Scientist: The site on the Crossiella DNA-binding transcriptional regulator YbjK is mostly helical, and it mixes nonpolar side chains with acidic and basic ones. How does a minibinder cover such a surface, when shielding a charge from water carries a cost?

The target sequence is: MSNEQPTRREAIADAAIEVLAEHGSRGLTHRAVDAKAGIAAGSTSYYFRTRLALLEAAQARVAQRQLALMTAFAAAEPKSALELAQLITGNMHAIRADPTLTIAMMELTLEAVRRPELRPGVAEARNLFVDWQDRMLRAIGGPDPSPDLTQLLASLGTGMVVELLSLGDAAPAAFFDAEAQARNFHRLLGNY

The starting binder, 63 residues long, is: MRLPWRRASSAPLTPDEAAELAREFMRLVADGADEDEAVAVYFDIEYRLTGSPGFEEYYERVR

Co-folded model of the target and the binder:
Amino acid sequence: MSNEQPTRREAIADAAIEVLAEHGSRGLTHRAVDAKAGIAAGSTSYYFRTRLALLEAAQARVAQRQLALMTAFAAAEPKSALELAQLITGNMHAIRADPTLTIAMMELTLEAVRRPELRPGVAEARNLFVDWQDRMLRAIGGPDPSPDLTQLLASLGTGMVVELLSLGDAAPAAFFDAEAQARNFHRLLGNY
Amino acid sequence: MRLPWRRASSAPLTPDEAAELAREFMRLVADGADEDEAVAVYFDIEYRLTGSPGFEEYYERVR
């Protein structure tokens, strides 16, 4: 039953994600989430008593949604640098078309700077992405990348996503150019 | 292949179905001519795996 309807908690967390993306962290209140979800006033506070609990719920839901997509794309088994680059550029198109989840992730990441309770969730989400990157790089036939390289690539991926959204129409065309990205993989990852 | 007008309230994806949709997404990206369809497939995967409302919002924006 886990993949046909979101639970009540998940639906509230999805509404919190939308509030974060639309109004930023300052706009995240129980009342704003009740209104976004179309549920009775007080409903969000019944499930998530504090603002920190609500932030943690949104953070967990972002990670859950990202993991589902990453799992599906790993199962597609891209087999070349070009196929991996096509997946990455396709993800850039999707984020540009609906940046909601990504903006919420960025807001929660900034909240973690001031709220140590959120830092473990940021680290967990980042580690899932690093592990996914490692699987993809192995699948395309490269040597085992060093742990330091996979950490750097995760940081570069985050930077690309931030620039994709903050630059708007000025975002580099290369973000959408799978052949250029495939060439960049070869230049950066070479024979180590 | 799923058409956009038939995606609402779909049955849950099996792992094999999710992989097939992900491969379709990659093919559409490779073709380059079907960006809107590629994006629709991307969010259909997310919706069917998690129940998130993102696909409906995208669909309304592209109308």
């Amino acid at each position: 039953m886990s993949n046909e309807q979101p639970t009540r908690r998940e639906a509230i967390a999805d509404a919190a994600i939308e509030v974060l993306a639309e109004h930023g962290s300052r706009g995240l209140t129980h009342r704003a989430v009740d209104a976004k979800a179309g549920i009775a006033a007080g409903s969000t506070s019944y499930y998530f008593r504090t603002r920190l609990a609500l932030l943690e719920a949104a953070q967990a839901r972002v990670a859950q949604r990202q993991l589902a997509l990453m799992t599906a794309f790993a199962a597609a088994e891209p087999k070349s640098a070009l196929e991996l680059a096509q997946l990455i550029t396709g993800n850039m198109h999707a984020i540009r078309a609906d940046p909601t989840l990504t903006i919420a992730m960025m807001e929660l990441t900034l909240e973690a700077v001031r709220r140590p309770e959120l830092r473990p969730g940021v680290a967990e989400a980042r580690n899932l992405f690093v592990d996914w990157q490692d699987r993809m790089l192995r699948a395309i036939g490269g040597p085992d990348p060093s742990p330091d390289l996979t950490q750097l690539l995760a940081s570069l991926g985050t930077g690309m996503v931030v620039e994709l959204l903050s630059l708007g129409d000025a975002a580099p065309a290369a973000f959408f150019d799978a052949e250029a990205q495939a060439r960049n993989f070869h230049r950066l990852l070479g024979n180590y | 292949m799923r058409l956009p007008w038939r995606r609402a309230s779909s049955a849950p994806l099996t792992p094999d179905e999710a992989a097939e949709l992900a491969r379709e997404f990659m093919r559409l990206v490779a073709d380059g001519a079907d960006e809107d369809e590629a994006v629709a497939v991307y969010f259909d995967i997310e919706y069917r795996l998690t129940g998130s409302p993102g696909f409906e919002e995208y669909y309304e924006r592209v109308r």

Colleague: Single mutations let us examine that, each compared with the parent sequence, meaning the best design so far. All structures and binding effects here come from computation, not measurement.

Scientist: The first trial is A30→G, in the binder's first helix. What happens?

Colleague: Predicted binding is unchanged. Alanine only grazes target Q86, and glycine does the same, so the methyl group seems to contribute little in this setting. The parent sequence keeps A30.

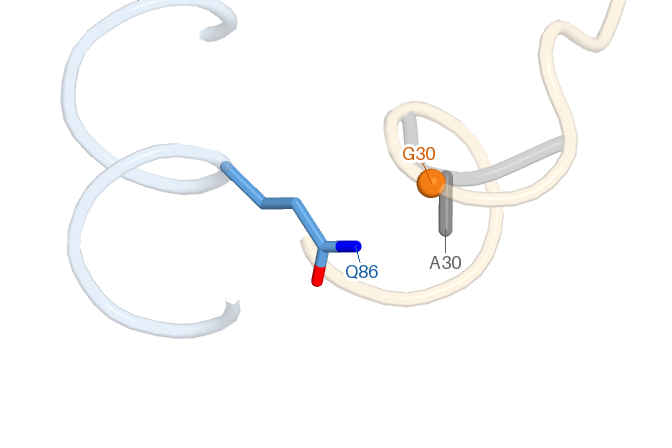
Binder A30→G beside target Q86, with the old side chain in gray, the new one in orange and target residues in blue. Only one of the repeated predictions is pictured each time, with dashes for its possible hydrogen bonds; the text goes by what most predictions agree on, which may be fewer bonds.

Scientist: What about E57→D, in the third helix?

Colleague: It leaves predicted binding unchanged. Binder E57 lies near two other acids, target E18 and D98, whereas the shorter aspartate makes no lasting contact. Binder R61 also loses its salt bridge to target D98, which may offset any relief from repulsion. The mutation is not kept.

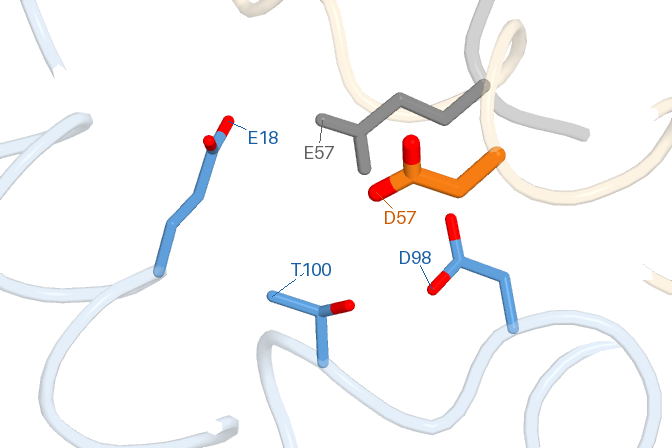
Binder E57→D with target E18, D98 and T100.

Scientist: How does M26→K fare in the first helix?

Colleague: It is computed to be unfavorable. Methionine rests against target P78. Lysine instead contacts target L87, forms a salt bridge with E83 and hydrogen bonds to the backbone of A76. Meanwhile, binder R61 loses its bonds to target D98 and the A97 backbone. The new polar contacts may not repay those losses and the cost of partly burying a charge, and M26 stays.

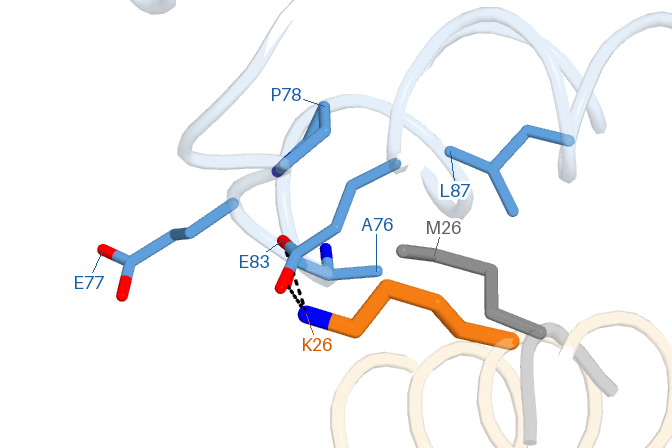
Binder M26→K with target A76, E77, P78, E83 and L87.

Scientist: And Y42→V, in the second helix?

Colleague: Predicted binding is reduced. Tyrosine lies against target L69, F73, N91 and A94, and hydrogen bonds to N91. Valine reaches only L69 and A94, and binder E46 also loses contact with target L69. A small branched side chain probably cannot fill the space the ring occupies. Y42 is retained.

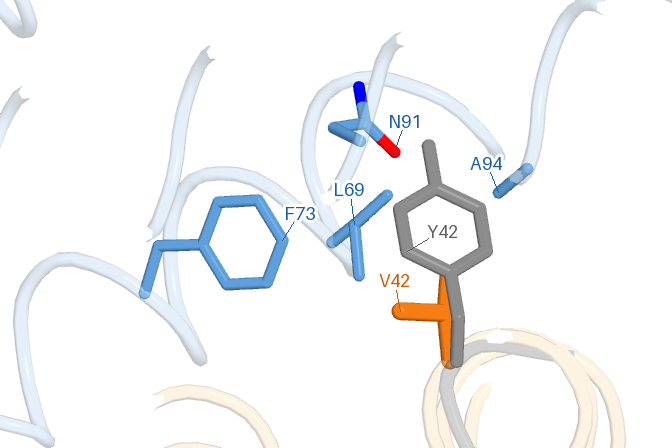
Binder Y42→V with target L69, F73, N91 and A94.

Scientist: What does F43→L do at the neighboring position?

Colleague: This mutation is computed to be unfavorable. Phenylalanine contacts target A94 and D98, while leucine keeps only D98. Along the same helix, binder V39 loses target A97 and binder I45 loses target L69, though binder S52 trades packing for a hydrogen bond with target R65. The ring may help seat this helix, and the parent sequence keeps it.

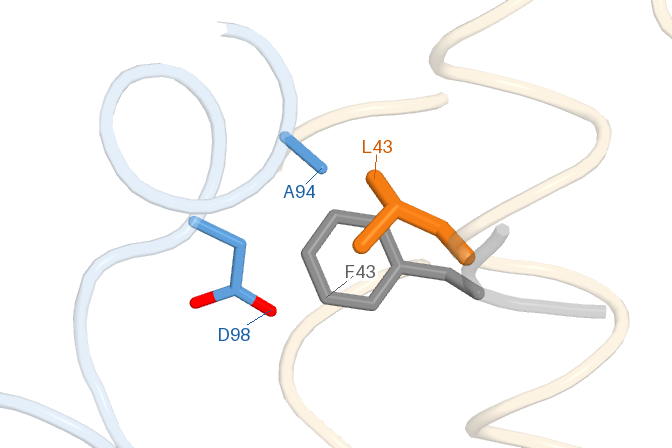
Binder F43→L with target A94 and D98.

Scientist: Back in the third helix, what comes of E57→V?

Colleague: Predicted binding is about the same. Valine removes the negative charge near target E18 and D98 but only brushes D98. Together with the aspartate trial, this suggests that easing the repulsion is not enough to help. E57 remains.

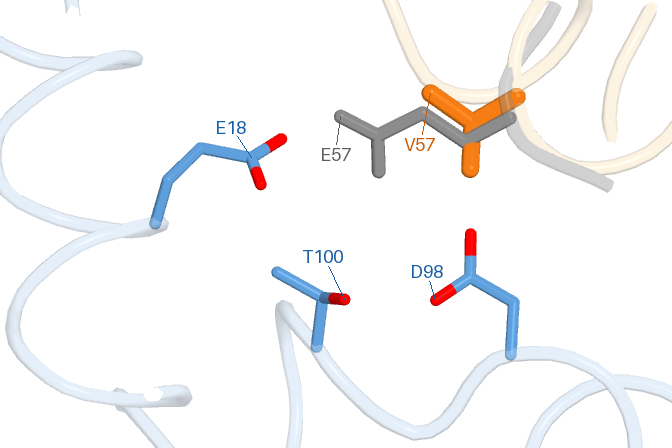
Binder E57→V with target E18, D98 and T100.

Scientist: How about A38→I, in the second helix?

Colleague: Predicted binding is improved. Alanine has no consistent target contact, whereas isoleucine reaches target H93. Binder A18 gains target A72, and binder V29 shifts from target G90 to T89, while binder Y42 loses both its packing and its hydrogen bond with target N91. The added nonpolar bulk against the histidine ring plausibly helps, perhaps along with this resettling. I38 joins the parent sequence.

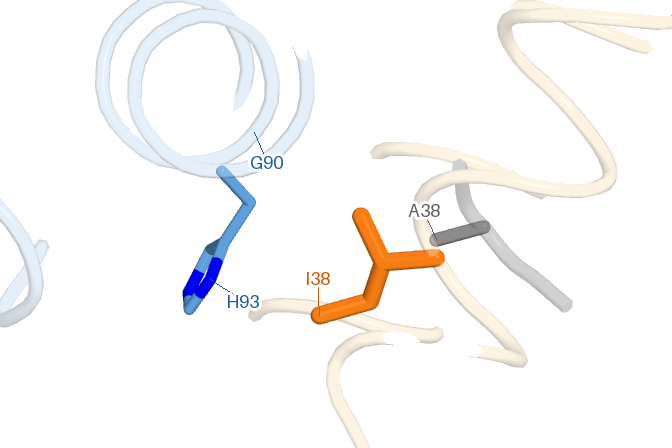
Binder A38→I with target G90 and H93.

Scientist: On that background, what does E57→R do?

Colleague: It is computed to be favorable. In this parent sequence, the glutamate has no stable partner on the target. Arginine forms salt bridges with target E18 and D98, lies against D98 and T100, and hydrogen bonds to T100. Binder R61 also gains a hydrogen bond to the backbone of target A97. A long, positive side chain appears to suit the two acids well enough to tolerate nearby target R65. R57 is carried forward with I38.

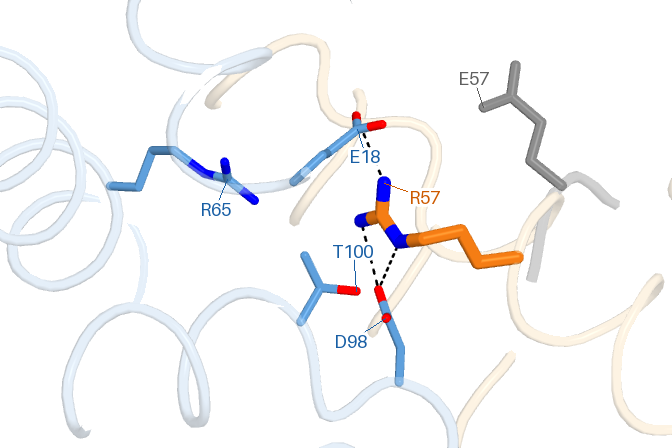
Binder E57→R with target E18, R65, D98 and T100.

Scientist: The next trial applies A30→G to this parent sequence. What is the result?

Colleague: This time predicted binding is reduced. Binder A30 now sits against target Q86, which glycine hardly reaches. Binder M26 also loses target P78, and binder L49 loses target L69, among other shifts. The methyl group seems to matter once it is in contact, which would explain why the same mutation is neutral in the starting design. A30 stays.

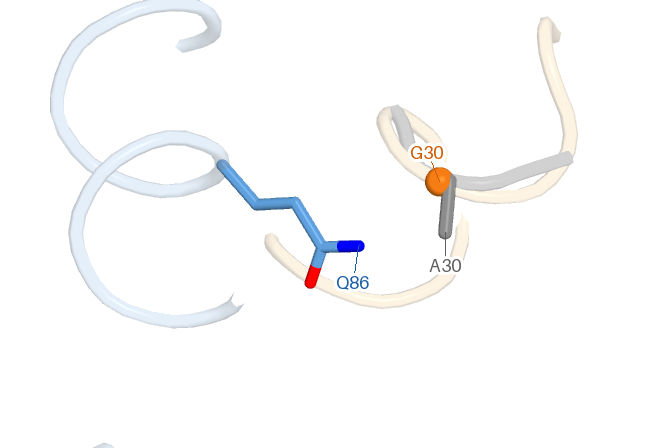
Binder A30→G with target Q86.

Scientist: And A19→V, earlier in the first helix?

Colleague: There is no appreciable change in predicted binding. Both side chains contact target A75, so the larger one finds no new partner, and binder A18 loses its contact with target A72. The parent sequence keeps alanine.

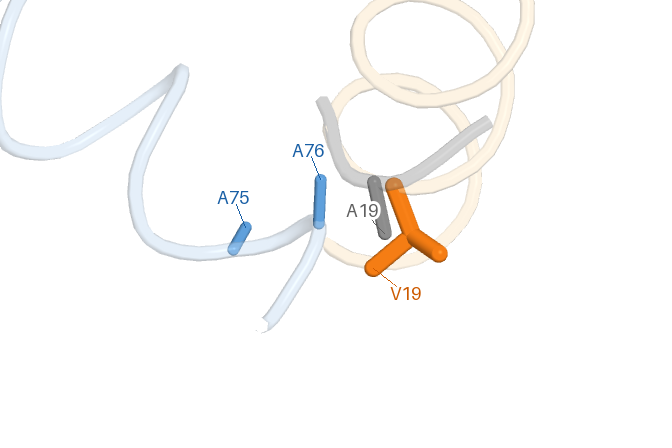
Binder A19→V with target A75 and A76.

Scientist: What follows from A40→L, in the second helix?

Colleague: The mutation is computed to be unfavorable. Neither residue makes a persistent target contact. Elsewhere, binder A22 loses target A76 and binder I45 loses target F73, yet binder V39 gains target A94 and binder Y42 recovers its hydrogen bond to target N91. These mixed changes do not clearly explain the result. A40 is retained.

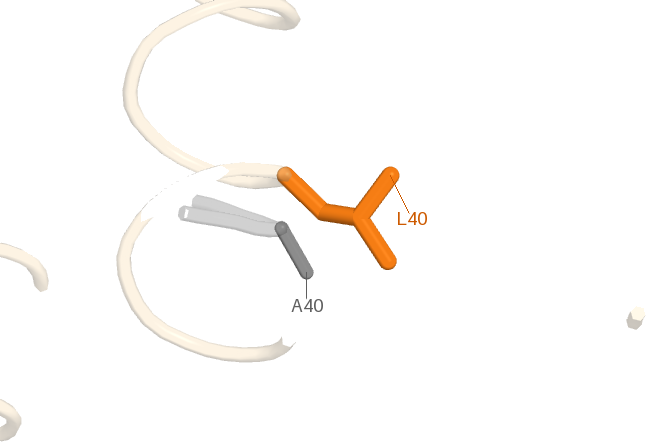
Binder A40→L, with no target residue near enough to be drawn.

Scientist: What about E60→D, in the third helix?

Colleague: Predicted binding is unchanged. Neither acid engages the target steadily, and the charge is conserved, so the interface probably registers little difference. E60 stays.

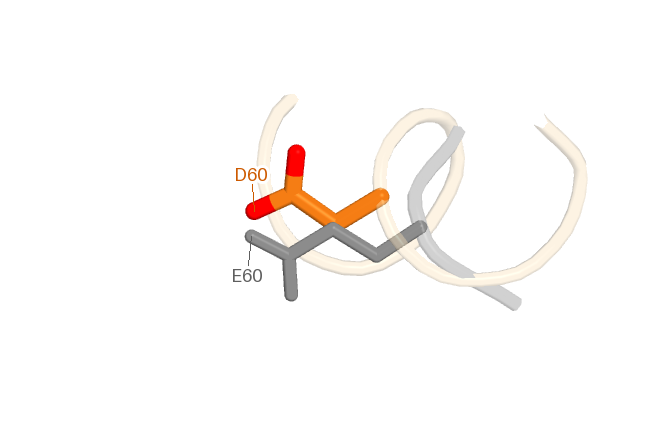
Binder E60→D, with no target residue close enough to show.

Scientist: In the same helix, how does R57→H compare?

Colleague: Predicted binding is reduced. Histidine touches target E18 but lacks arginine's salt bridges to target E18 and D98 and its hydrogen bond to T100. Being shorter and mostly uncharged at neutral pH, it likely lacks both the reach and the charge for this patch. The parent sequence keeps R57.

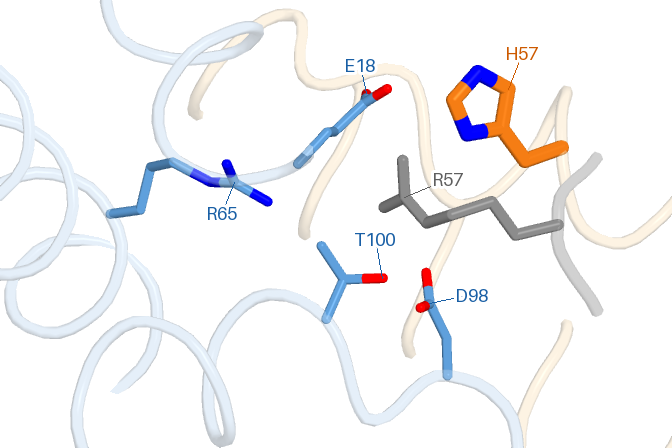
Binder R57→H with target E18, R65, D98 and T100.

Scientist: What happens with E46→M, in the second helix?

Colleague: It is computed to be strongly unfavorable. Glutamate forms a salt bridge with target R65 and contacts target L69. Methionine touches both but cannot pair with the charge. In the first helix, binder A22, M26 and A30 also lose target A76, P78 and Q86, respectively. The salt bridge may therefore help position the whole binder, outweighing glutamate's closeness to acidic target D98. E46 stays.

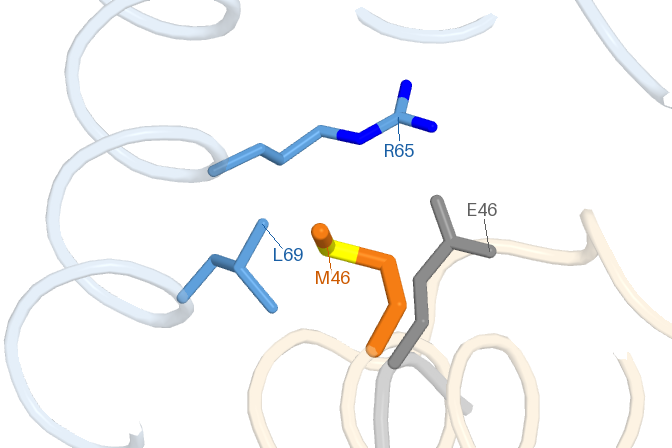
Binder E46→M with target R65 and L69.

Scientist: And F43→K, one turn away?

Colleague: Predicted binding is reduced. In this parent sequence, phenylalanine lies against target A97 and D98. Lysine exchanges that packing for a salt bridge to D98, and binder R57 stops packing against that same acid. Since leucine is also computed to be unfavorable here, the broad aromatic surface seems more useful than either a smaller nonpolar group or a complementary charge. F43 is kept.

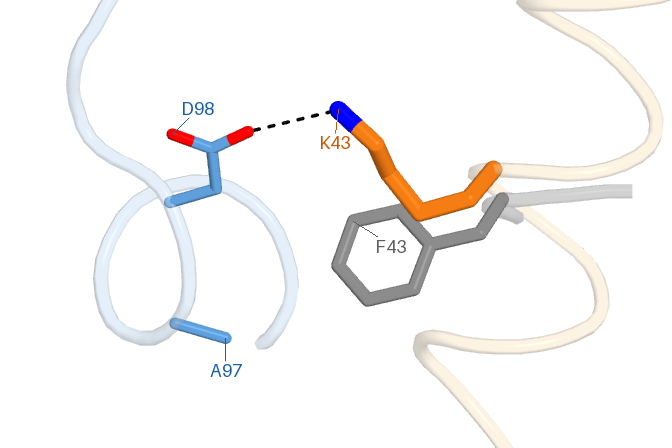
Binder F43→K with target A97 and D98.

Scientist: Which design is best overall?

Colleague: The one carrying A38→I and E57→R. Its predicted binding is greatly improved over the start, and its interface is modelled with confidence.

Its sequence is: MRLPWRRASSAPLTPDEAAELAREFMRLVADGADEDEIVAVYFDIEYRLTGSPGFERYYERVR

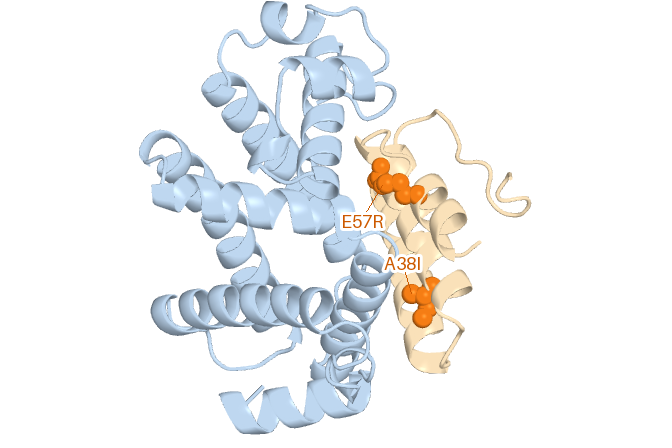
The whole final complex, with the target in pale blue, the binder in pale orange and the side chains from A38→I and E57→R as orange spheres.

Scientist: So what does this target want from a binder?

Colleague: The predictions favor a largely nonpolar core bordered by matched charges. In the binder's first helix, F25 and M26 cover the region around target F73, P78 and L87, while A30 meets target Q86. In the second, the favored residues are a bulky nonpolar I38 against target H93, an aromatic Y42 against target L69, F73 and A94, and an aromatic F43 against target A97 and D98. For the charges, they favor an acid at binder position 46 to pair with target R65, and arginine at binder position 57 to bridge target E18 and D98.

They argue most strongly against replacing binder E46 with methionine. They also disfavor smaller aliphatic residues at binder positions 42 and 43, histidine at 57, leucine at 40, and glycine at 30 once alanine is in contact there. Lysine at binder position 26 or 43 gains a salt bridge yet reduces predicted binding, so the predictions favor adding charge where it does not displace existing packing.